# Antibody substitutions against a HemN C-terminal domain-containing protein

The binder covers a surface where two helical stretches flank short strands, mixing acidic side chains with hydrophobic patches. This surface belongs to a HemN C-terminal domain-containing protein from unclassified Candidatus Omnitrophota, and the binder is an antibody Fv.

Target sequence, possibly one domain of the protein: MNPELRSRLASAANDAQTREVITFFFRDHPQGASFDGLKEMLFLHDAFEETQMTELVDQGILIFDGKRYKLAPTARQILDRDATILMDEFLRE

Starting Fv: VH: EVKLVESGGGLVKPGGSLKLSCTASGITSSAQYGSWVRQIPEKRLEWVASINSKGSIDYPDSVKGRFTISRDNVRNILYLQMSSLRSEDTALYYCARWNILQYWGQGTLVTVSS VL: DIVMTQAAFSNPVTLGTSASISCRSTKSLLQEYGVYELYWYLQKPGQSPQLLIYQGPHRFSGVPDRFSSSGSGTDFTLRISRVEAEDVGVYYCAQNLEKPLTFGGGTKLEIK

Folding the sequences together gives this model.
């Protein structure tokens, strides 16, 4: 049972950089990317650290295979049902 | 490439203590989900400890109060401090990473015998 | 605790044919979003376990598509098409729906 995953996903998506990363794996690149590849493709701020990616793995939002990150199946199912989680918080209102 | 190597196993008497270590390479130095799983001589696998990136820790009842998982995030080392060891703790102890046990080490043998 | 049950041995198979390994749980593994918290691991002789299948039918990186998992509720099957010599080992199912994480007893794949 993972009753908090939707809440964790919504909380993670409140951060603009994290939201952009999750959106990238959901819509643009479902097969995944390395951290370096992700930074190159999204032009993330220099302060964005790979620890933020491993935290998403720990929360069950991403899966890491030793080379690449991608969206976890459970997170994909949640977003398939309600992609407004990935909208800017004020736009959701 | 992710590589995990356990050490610190050995022969110990009931009531004794051991500290296991697991070194990791091919991963970032960041805090990450780490687990210990043991393999009992009859082929059973039993999860015995986990720690997430925020430091939240879980144990099954069989080892709670006797085992302590910890880590050194700078050196990428995962530890398992075992105390009050019993004969039923005899097993090959694996470290594993991440939350779905994607990668496992080779294991270190702990034998608890009189 | 959720108990995972497997037979200790599969029916022996001829190289190049299909094998099936069954796993049963004492509680439905269906996670709220249509995902099963079912996992399969292979332990080849003399090696540590390796992840094959996660969260239902999903193959981990590098796992050939001849491995597939099916089933629902409490009954699950790992199918291996075109069995190869390198597939020999013990297959464990596991659940991560609830703590403690639990494994089946393992099923040894035998080749005739």
């Amino acid at each position: 049972m993972n009753p908090e995953l939707r809440s964790r996903l919504a909380s993670a998506a409140n951060d603009a950089q994290t939201r952009e990363v999750i959106t990238f794996f959901f819509r643009d690149h479902p097969q995944g990317a390395s951290f370096d590849g992700l930074k190159e493709m999204l032009f993330l701020h220099d302060a964005f650290e790979e620890t933020q990616m491993t935290e998403l793995v720990d929360q069950g939002i991403l899966i890491f295979d030793g080379k690449r990150y991608k969206l976890a199946p459970t997170a994909r199912q949640i977003l398939d049902r309600d992609a407004t989680i990935l909208m800017d918080e004020f736009l959701r209102e | 490439e992710v590589k995990l190597v356990e050490s610190g196993g050995g022969l110990v008497k009931p009531g004794g203590s051991l500290k296991l270590s697991c070194t990791a390479s091919g991963i970032t130095s960041s805090a990450q989900y780490g687990s210990w799983v043991r393999q009992i001589p009859e082929k059973r696998l039993e999860w015995v400890a986990s720690i997430n990136s925020k430091g939240s820790i879980d144990y099954p009842d069989s080892v709670k109060g006797r085992f302590t998982i910890s880590r050194d995030n700078v050196r990428n080392i995962l530890y398992l401090q075992m105390s009050s060891l019993r004969s039923e703790d005899t097993a090959l102890y694996y470290c594993a990473r991440w939350n779905i046990l994607q990668y496992w080490g080779q294991g270190t043998l702990v034998t608890v015998s009189s | 605790d959720i108990v995972m049950t497997q037979a200790a041995f599969s029916n022996p198979v001829t190289l190049g044919t299909s094998a099936s390994i069954s796993c049963r749980s004492t509680k439905s593994l269906l996670q709220e979003y249509g995902v099963y918290e079912l996992y399969w691991y292979l332990q080849k002789p003399g090696q540590s376990p390796q992840l094959l299948i996660y969260q239902g039918p999903h193959r981990f990186s590098g796992v050939p598509d001849r491995f597939s998992s099916s089933g629902s509720g409490t009954d699950f099957t790992l199918r291996i098409s075109r069995v190869e010599a390198e597939d020999v080992g013990v297959y464990y199912c596991a659940q991560n729906l609830e703590k403690p994480l639990t494994f089946g007893g393992g099923t040894k794949l035998e080749i005739k």

All structures and outcomes here are computed, and none has been checked by experiment. HC and LC mark the binder's heavy and light chains, and numbering is sequential along each chain. Each step is compared with the reference, the best design so far, and its substitutions are kept only where stated.

1. What does HC I57T/W98Y with LC K99Y do? Predicted affinity stays about level. In CDR-H3, tyrosine rests against target F64 as tryptophan did, suggesting that either ring serves. The other two positions have no lasting target contact before or after.

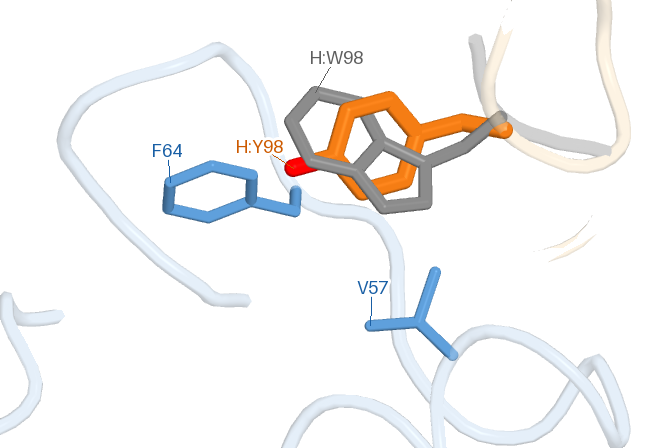
HC W98Y with target V57 and F64, showing the old side chain in gray, the new in orange and target residues in blue. Here and below, any dashes link polar atoms that lie close in one sampled model; the text counts only contacts that most of the models share.

2. How does HC G26D/S53Y with LC Y33R fare? It is disfavored by the calculation. In the reference, HC S53 hydrogen-bonds to target E55 and D58, LC Y33 lies against target Q77 and I78, and HC G26 grazes target G66. The variant cannot be placed reliably, and no single substitution can be blamed.

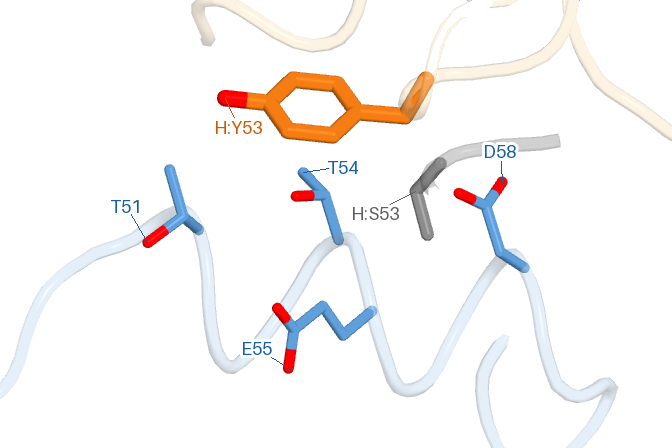
HC S53Y with target T51, T54, E55 and D58.

3. What follows from HC Q32Y/W98V with LC Q55D? The prediction is essentially unchanged. HC V98 gives up target F64, while HC Y32 reaches it and hydrogen-bonds to target Y69, so one ring may compensate for the other. LC residue 55 moves its contact from target P73 to T74.

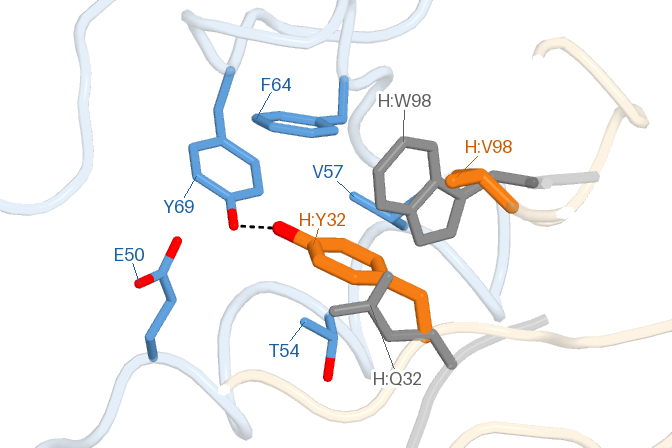
HC Q32Y/W98V with target E50, T54, V57, F64 and Y69.

4. Does HC N99I in CDR-H3 help or hurt? It is expected to hurt. The asparagine only brushes target V57 and G60, and the variant has no dependable placement. The contacts do not explain the result, though a branched hydrophobic residue may suit the loop poorly.

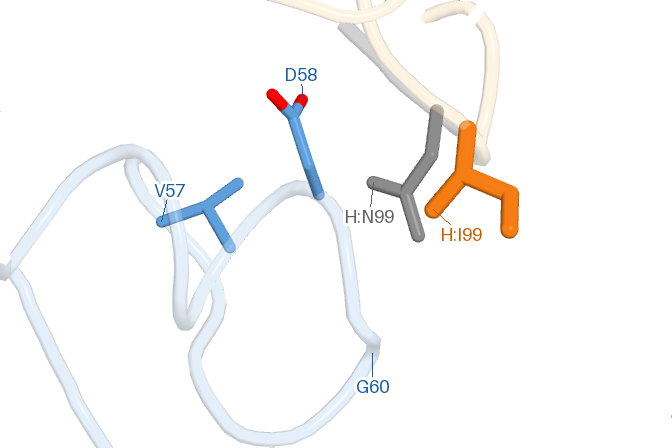
HC N99I with target V57, D58 and G60.

5. What is the effect of HC Y103F? Predicted affinity increases, and this design becomes the reference. The CDR-H3 ring still lies against target D65 and G66 but loses its hydrogen bond to the D65 backbone. Perhaps that bond does not repay the cost of stripping water from the hydroxyl.

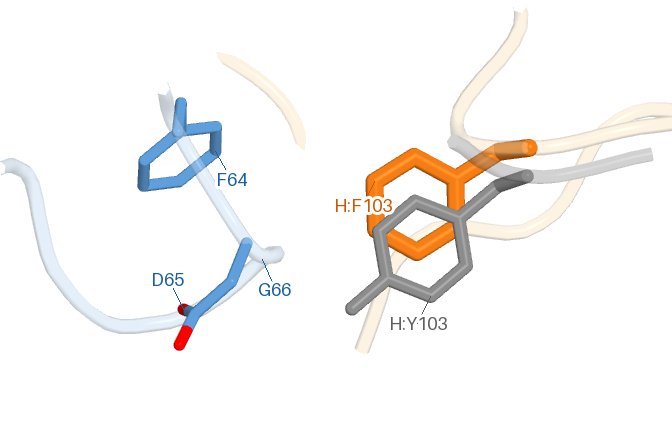
HC Y103F with target F64, D65 and G66.

6. Where does HC I100L leave the design? It comes out about even in the prediction. Both isomers make hydrophobic contact with target I63 from CDR-H3, while LC V35 loses its contact with target P73.

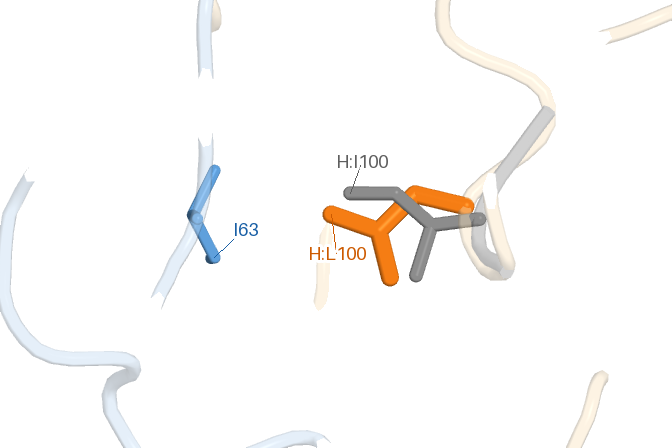
HC I100L with target I63.

7. How does HC Q32D/I57T/F103Y compare? It comes out behind in the prediction, with no reliable binding geometry. The set reverses step 5 and replaces HC Q32, which touches target T54, with a negative charge near an acidic helix. Either could contribute, but neither is isolated here.

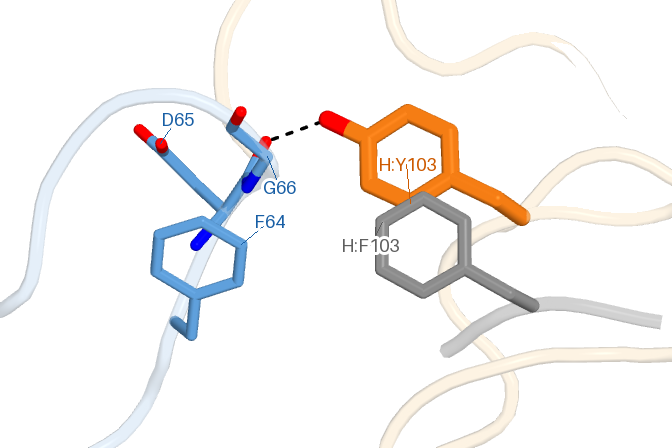
HC F103Y with target F64, D65 and G66.

8. What happens with LC F60D? Predicted affinity decreases sharply. This CDR-L2 phenylalanine sits against target D65. The variant's placement is uncertain, but exchanging a broad ring for a carboxylate beside another carboxylate plausibly removes packing and adds repulsion.

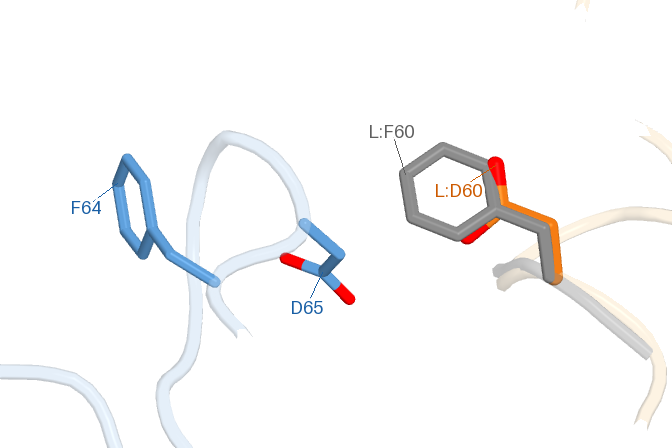
LC F60D, laid onto the earlier design's pose, with target F64 and D65.

9. What does HC S30H with LC E32V/L97V bring? The combination is favored by the calculation and is carried forward. In CDR-L1, E32 only skims the target, whereas V32 nestles against target M1, T74, Q77 and I78. HC residue 30 remains peripheral, LC residue 97 loses a faint contact, and HC N99 gains a hydrogen bond to the target V57 backbone. This step alone cannot divide the credit.

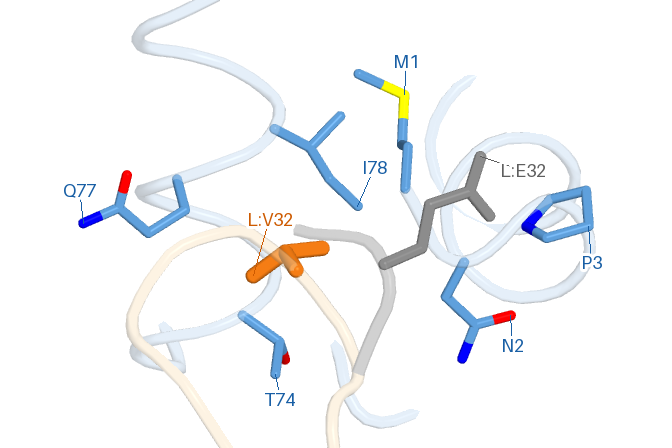
LC E32V with target M1, N2, P3, T74, Q77 and I78.

10. What about the reversal LC V32E on its own? Predicted affinity decreases. Glutamate still touches target M1 and hydrogen-bonds to the target N2 backbone, but it loses target T74, Q77 and I78. This isolates the valine as a contributor to step 9, probably because a compact nonpolar group fits this patch.

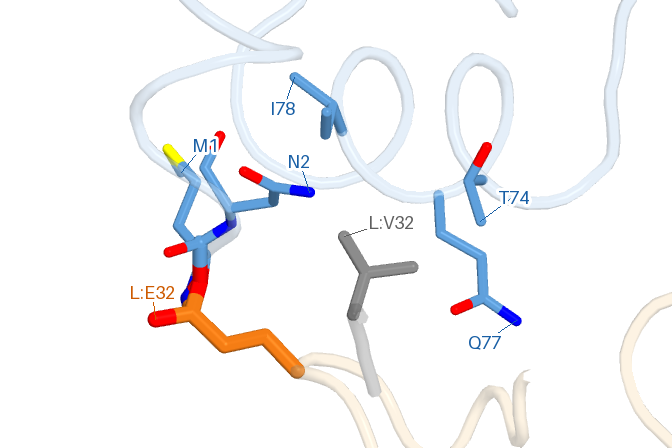
LC V32E with target M1, N2, T74, Q77 and I78.

11. How does HC I100L fare on the present reference? It comes out ahead in the prediction and is kept. The contact with target I63 persists, and HC I27 now settles against target E50, T54 and F64, although HC S53 and N99 lose hydrogen bonds. Since the same substitution is neutral in step 6, its value appears to depend on the rest of the sequence.

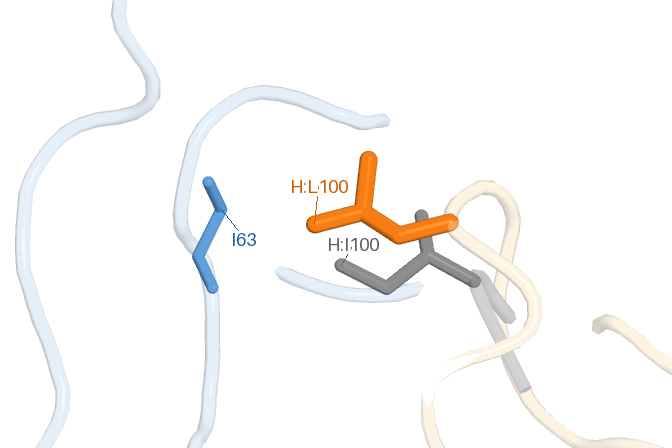
HC I100L with target I63.

12. What comes of HC Y33L in CDR-H1? It is strongly disfavored by the calculation. Leucine keeps the backbone hydrogen bond to target D58, and HC S53 regains its bonds to that residue, but HC I27 loses its new contacts. The tyrosine side chain may help hold the loop in shape.

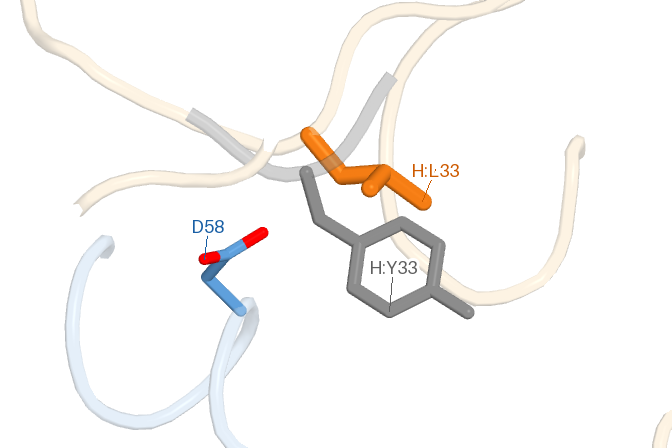
HC Y33L with target D58.

13. Is HC S53N/F103Y with LC S61D a gain or a loss? It is expected to hurt considerably. HC N53 adds hydrogen bonds to target D58, but the binder shifts, HC Y103 only grazes target D65 and G66, and HC I27 disengages. LC D61 loses the serine's hydrogen bond to target D65, possibly through charge repulsion, though the effects cannot be separated.

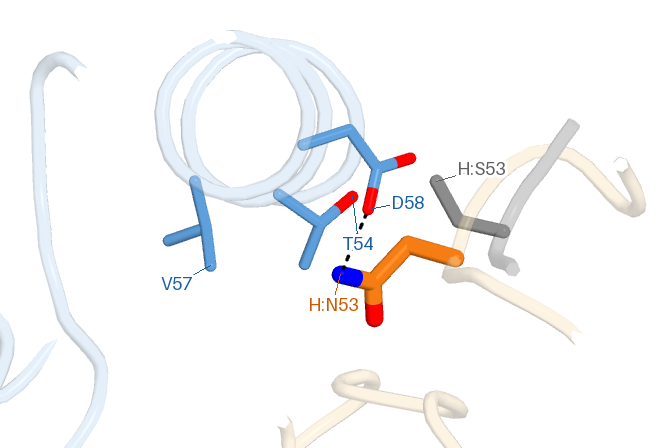
HC S53N, with the old binder laid onto the new pose, beside target T54, V57 and D58.

14. How does the design respond to LC Y54R? It falls far behind in the prediction. This framework tyrosine covers target I63 and P73, a nonpolar patch that probably suits a ring better than a flexible charged chain. No trustworthy arrangement emerges for the variant.

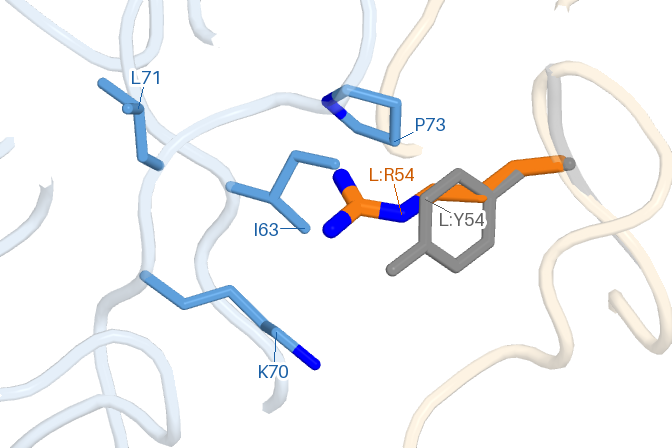
LC Y54R, laid onto the earlier design's pose, with target I63, K70, L71 and P73.

15. What results from HC Y33L with LC Q31N/R59Q? Predicted affinity decreases greatly. Both LC positions make little or no contact before or after. As in step 12, HC L33 keeps its backbone bond to target D58 while HC I27 loses its packing, so the leucine may be enough to account for the decline.

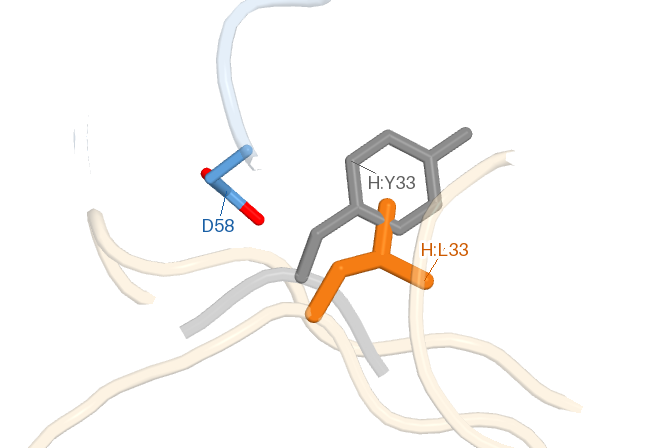
HC Y33L with target D58.

16. And HC Y33L with LC V32E/H58Y? The calculation strongly disfavors it. HC L33 now scarcely reaches target D58, and LC E32 trades the valine's contact with target M1 for a place near the like-charged target E4. LC Y58 stays against target P73, but its own effect is hidden by two substitutions already disfavored singly.

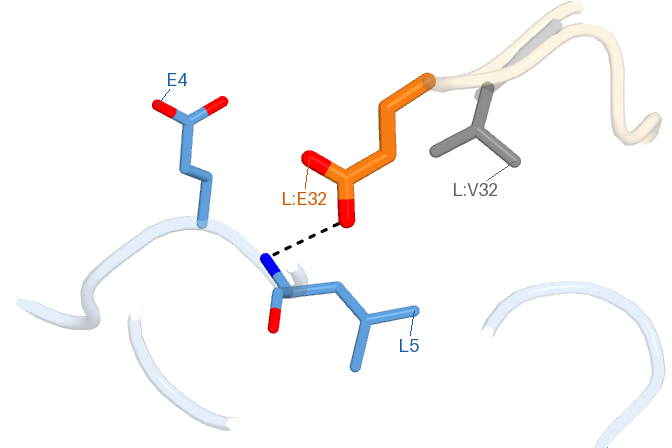
LC V32E, with the old binder laid onto the new pose, beside target E4 and L5.

17. Which way does HC F103W move the design? A large decrease in predicted affinity follows. Tryptophan retains target D65 and G66 but loses target F64, and HC Q102 loses its hydrogen bond to the F64 backbone. The larger ring seems to fit poorly, and new LC hydrogen bonds to target T74 and R81 do not compensate.

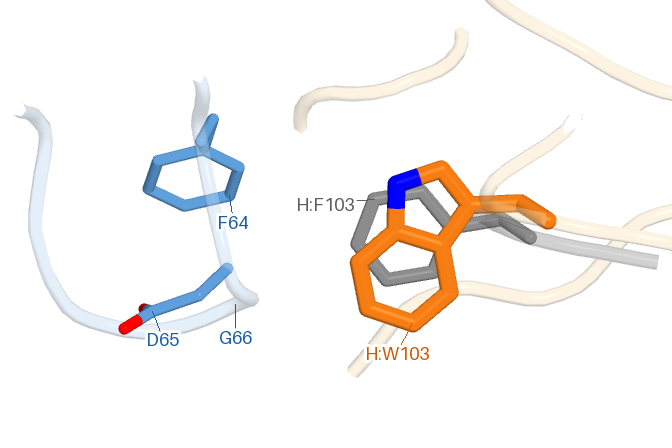
HC F103W with target F64, D65 and G66.

18. What does HC Y33W do? It is expected to hurt badly. Tryptophan leans on target D58 without the backbone hydrogen bond, and HC I27 again loses its contacts, although HC K54 gains a salt bridge to target E55. With leucine also disfavored, the position seems to need tyrosine's particular shape or hydroxyl.

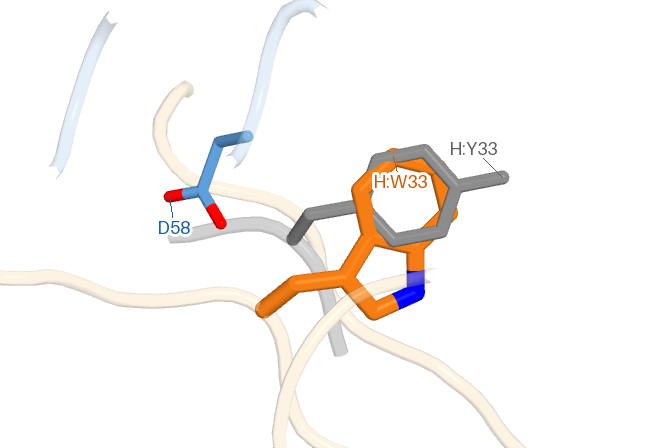
HC Y33W with target D58.

The best design is the reference from step 11, carrying HC S30H/I100L/Y103F and LC E32V/L97V. It comes out far ahead of the start in the prediction, with a confidently modelled interface.

Final Fv: VH: EVKLVESGGGLVKPGGSLKLSCTASGITSHAQYGSWVRQIPEKRLEWVASINSKGSIDYPDSVKGRFTISRDNVRNILYLQMSSLRSEDTALYYCARWNLLQFWGQGTLVTVSS VL: DIVMTQAAFSNPVTLGTSASISCRSTKSLLQVYGVYELYWYLQKPGQSPQLLIYQGPHRFSGVPDRFSSSGSGTDFTLRISRVEAEDVGVYYCAQNVEKPLTFGGGTKLEIK

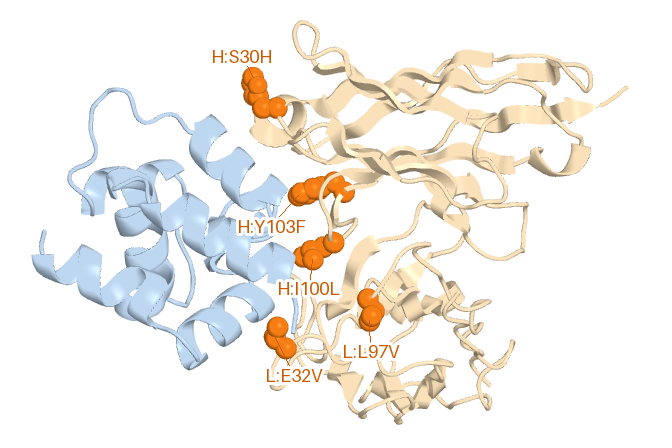
The final complex, with the target pale blue, the binder pale orange and side chains that differ from the start as orange spheres.

Against this target, the predictions favor well-sized hydrophobic side chains around target I63 to G66 and P73: phenylalanine at HC 103 and LC 60, tyrosine at LC 54 and, in the final background, leucine at HC 100. Hydrogen bonds from HC Q102 and LC S61 accompany this packing. Along the helix bearing target T54 and D58, the modelled interface rests on HC I27, Q32, Y33, S53 and W98, with tyrosine strongly preferred at HC 33. Near target M1, compact nonpolar valine is favored over glutamate at LC 32.

The predictions argue against acidic residues facing target D65, arginine over target I63 and P73, isoleucine at HC 99, and tyrosine or tryptophan at HC 103. Extra hydrogen bonds or salt bridges do not by themselves raise predicted affinity when packing is lost.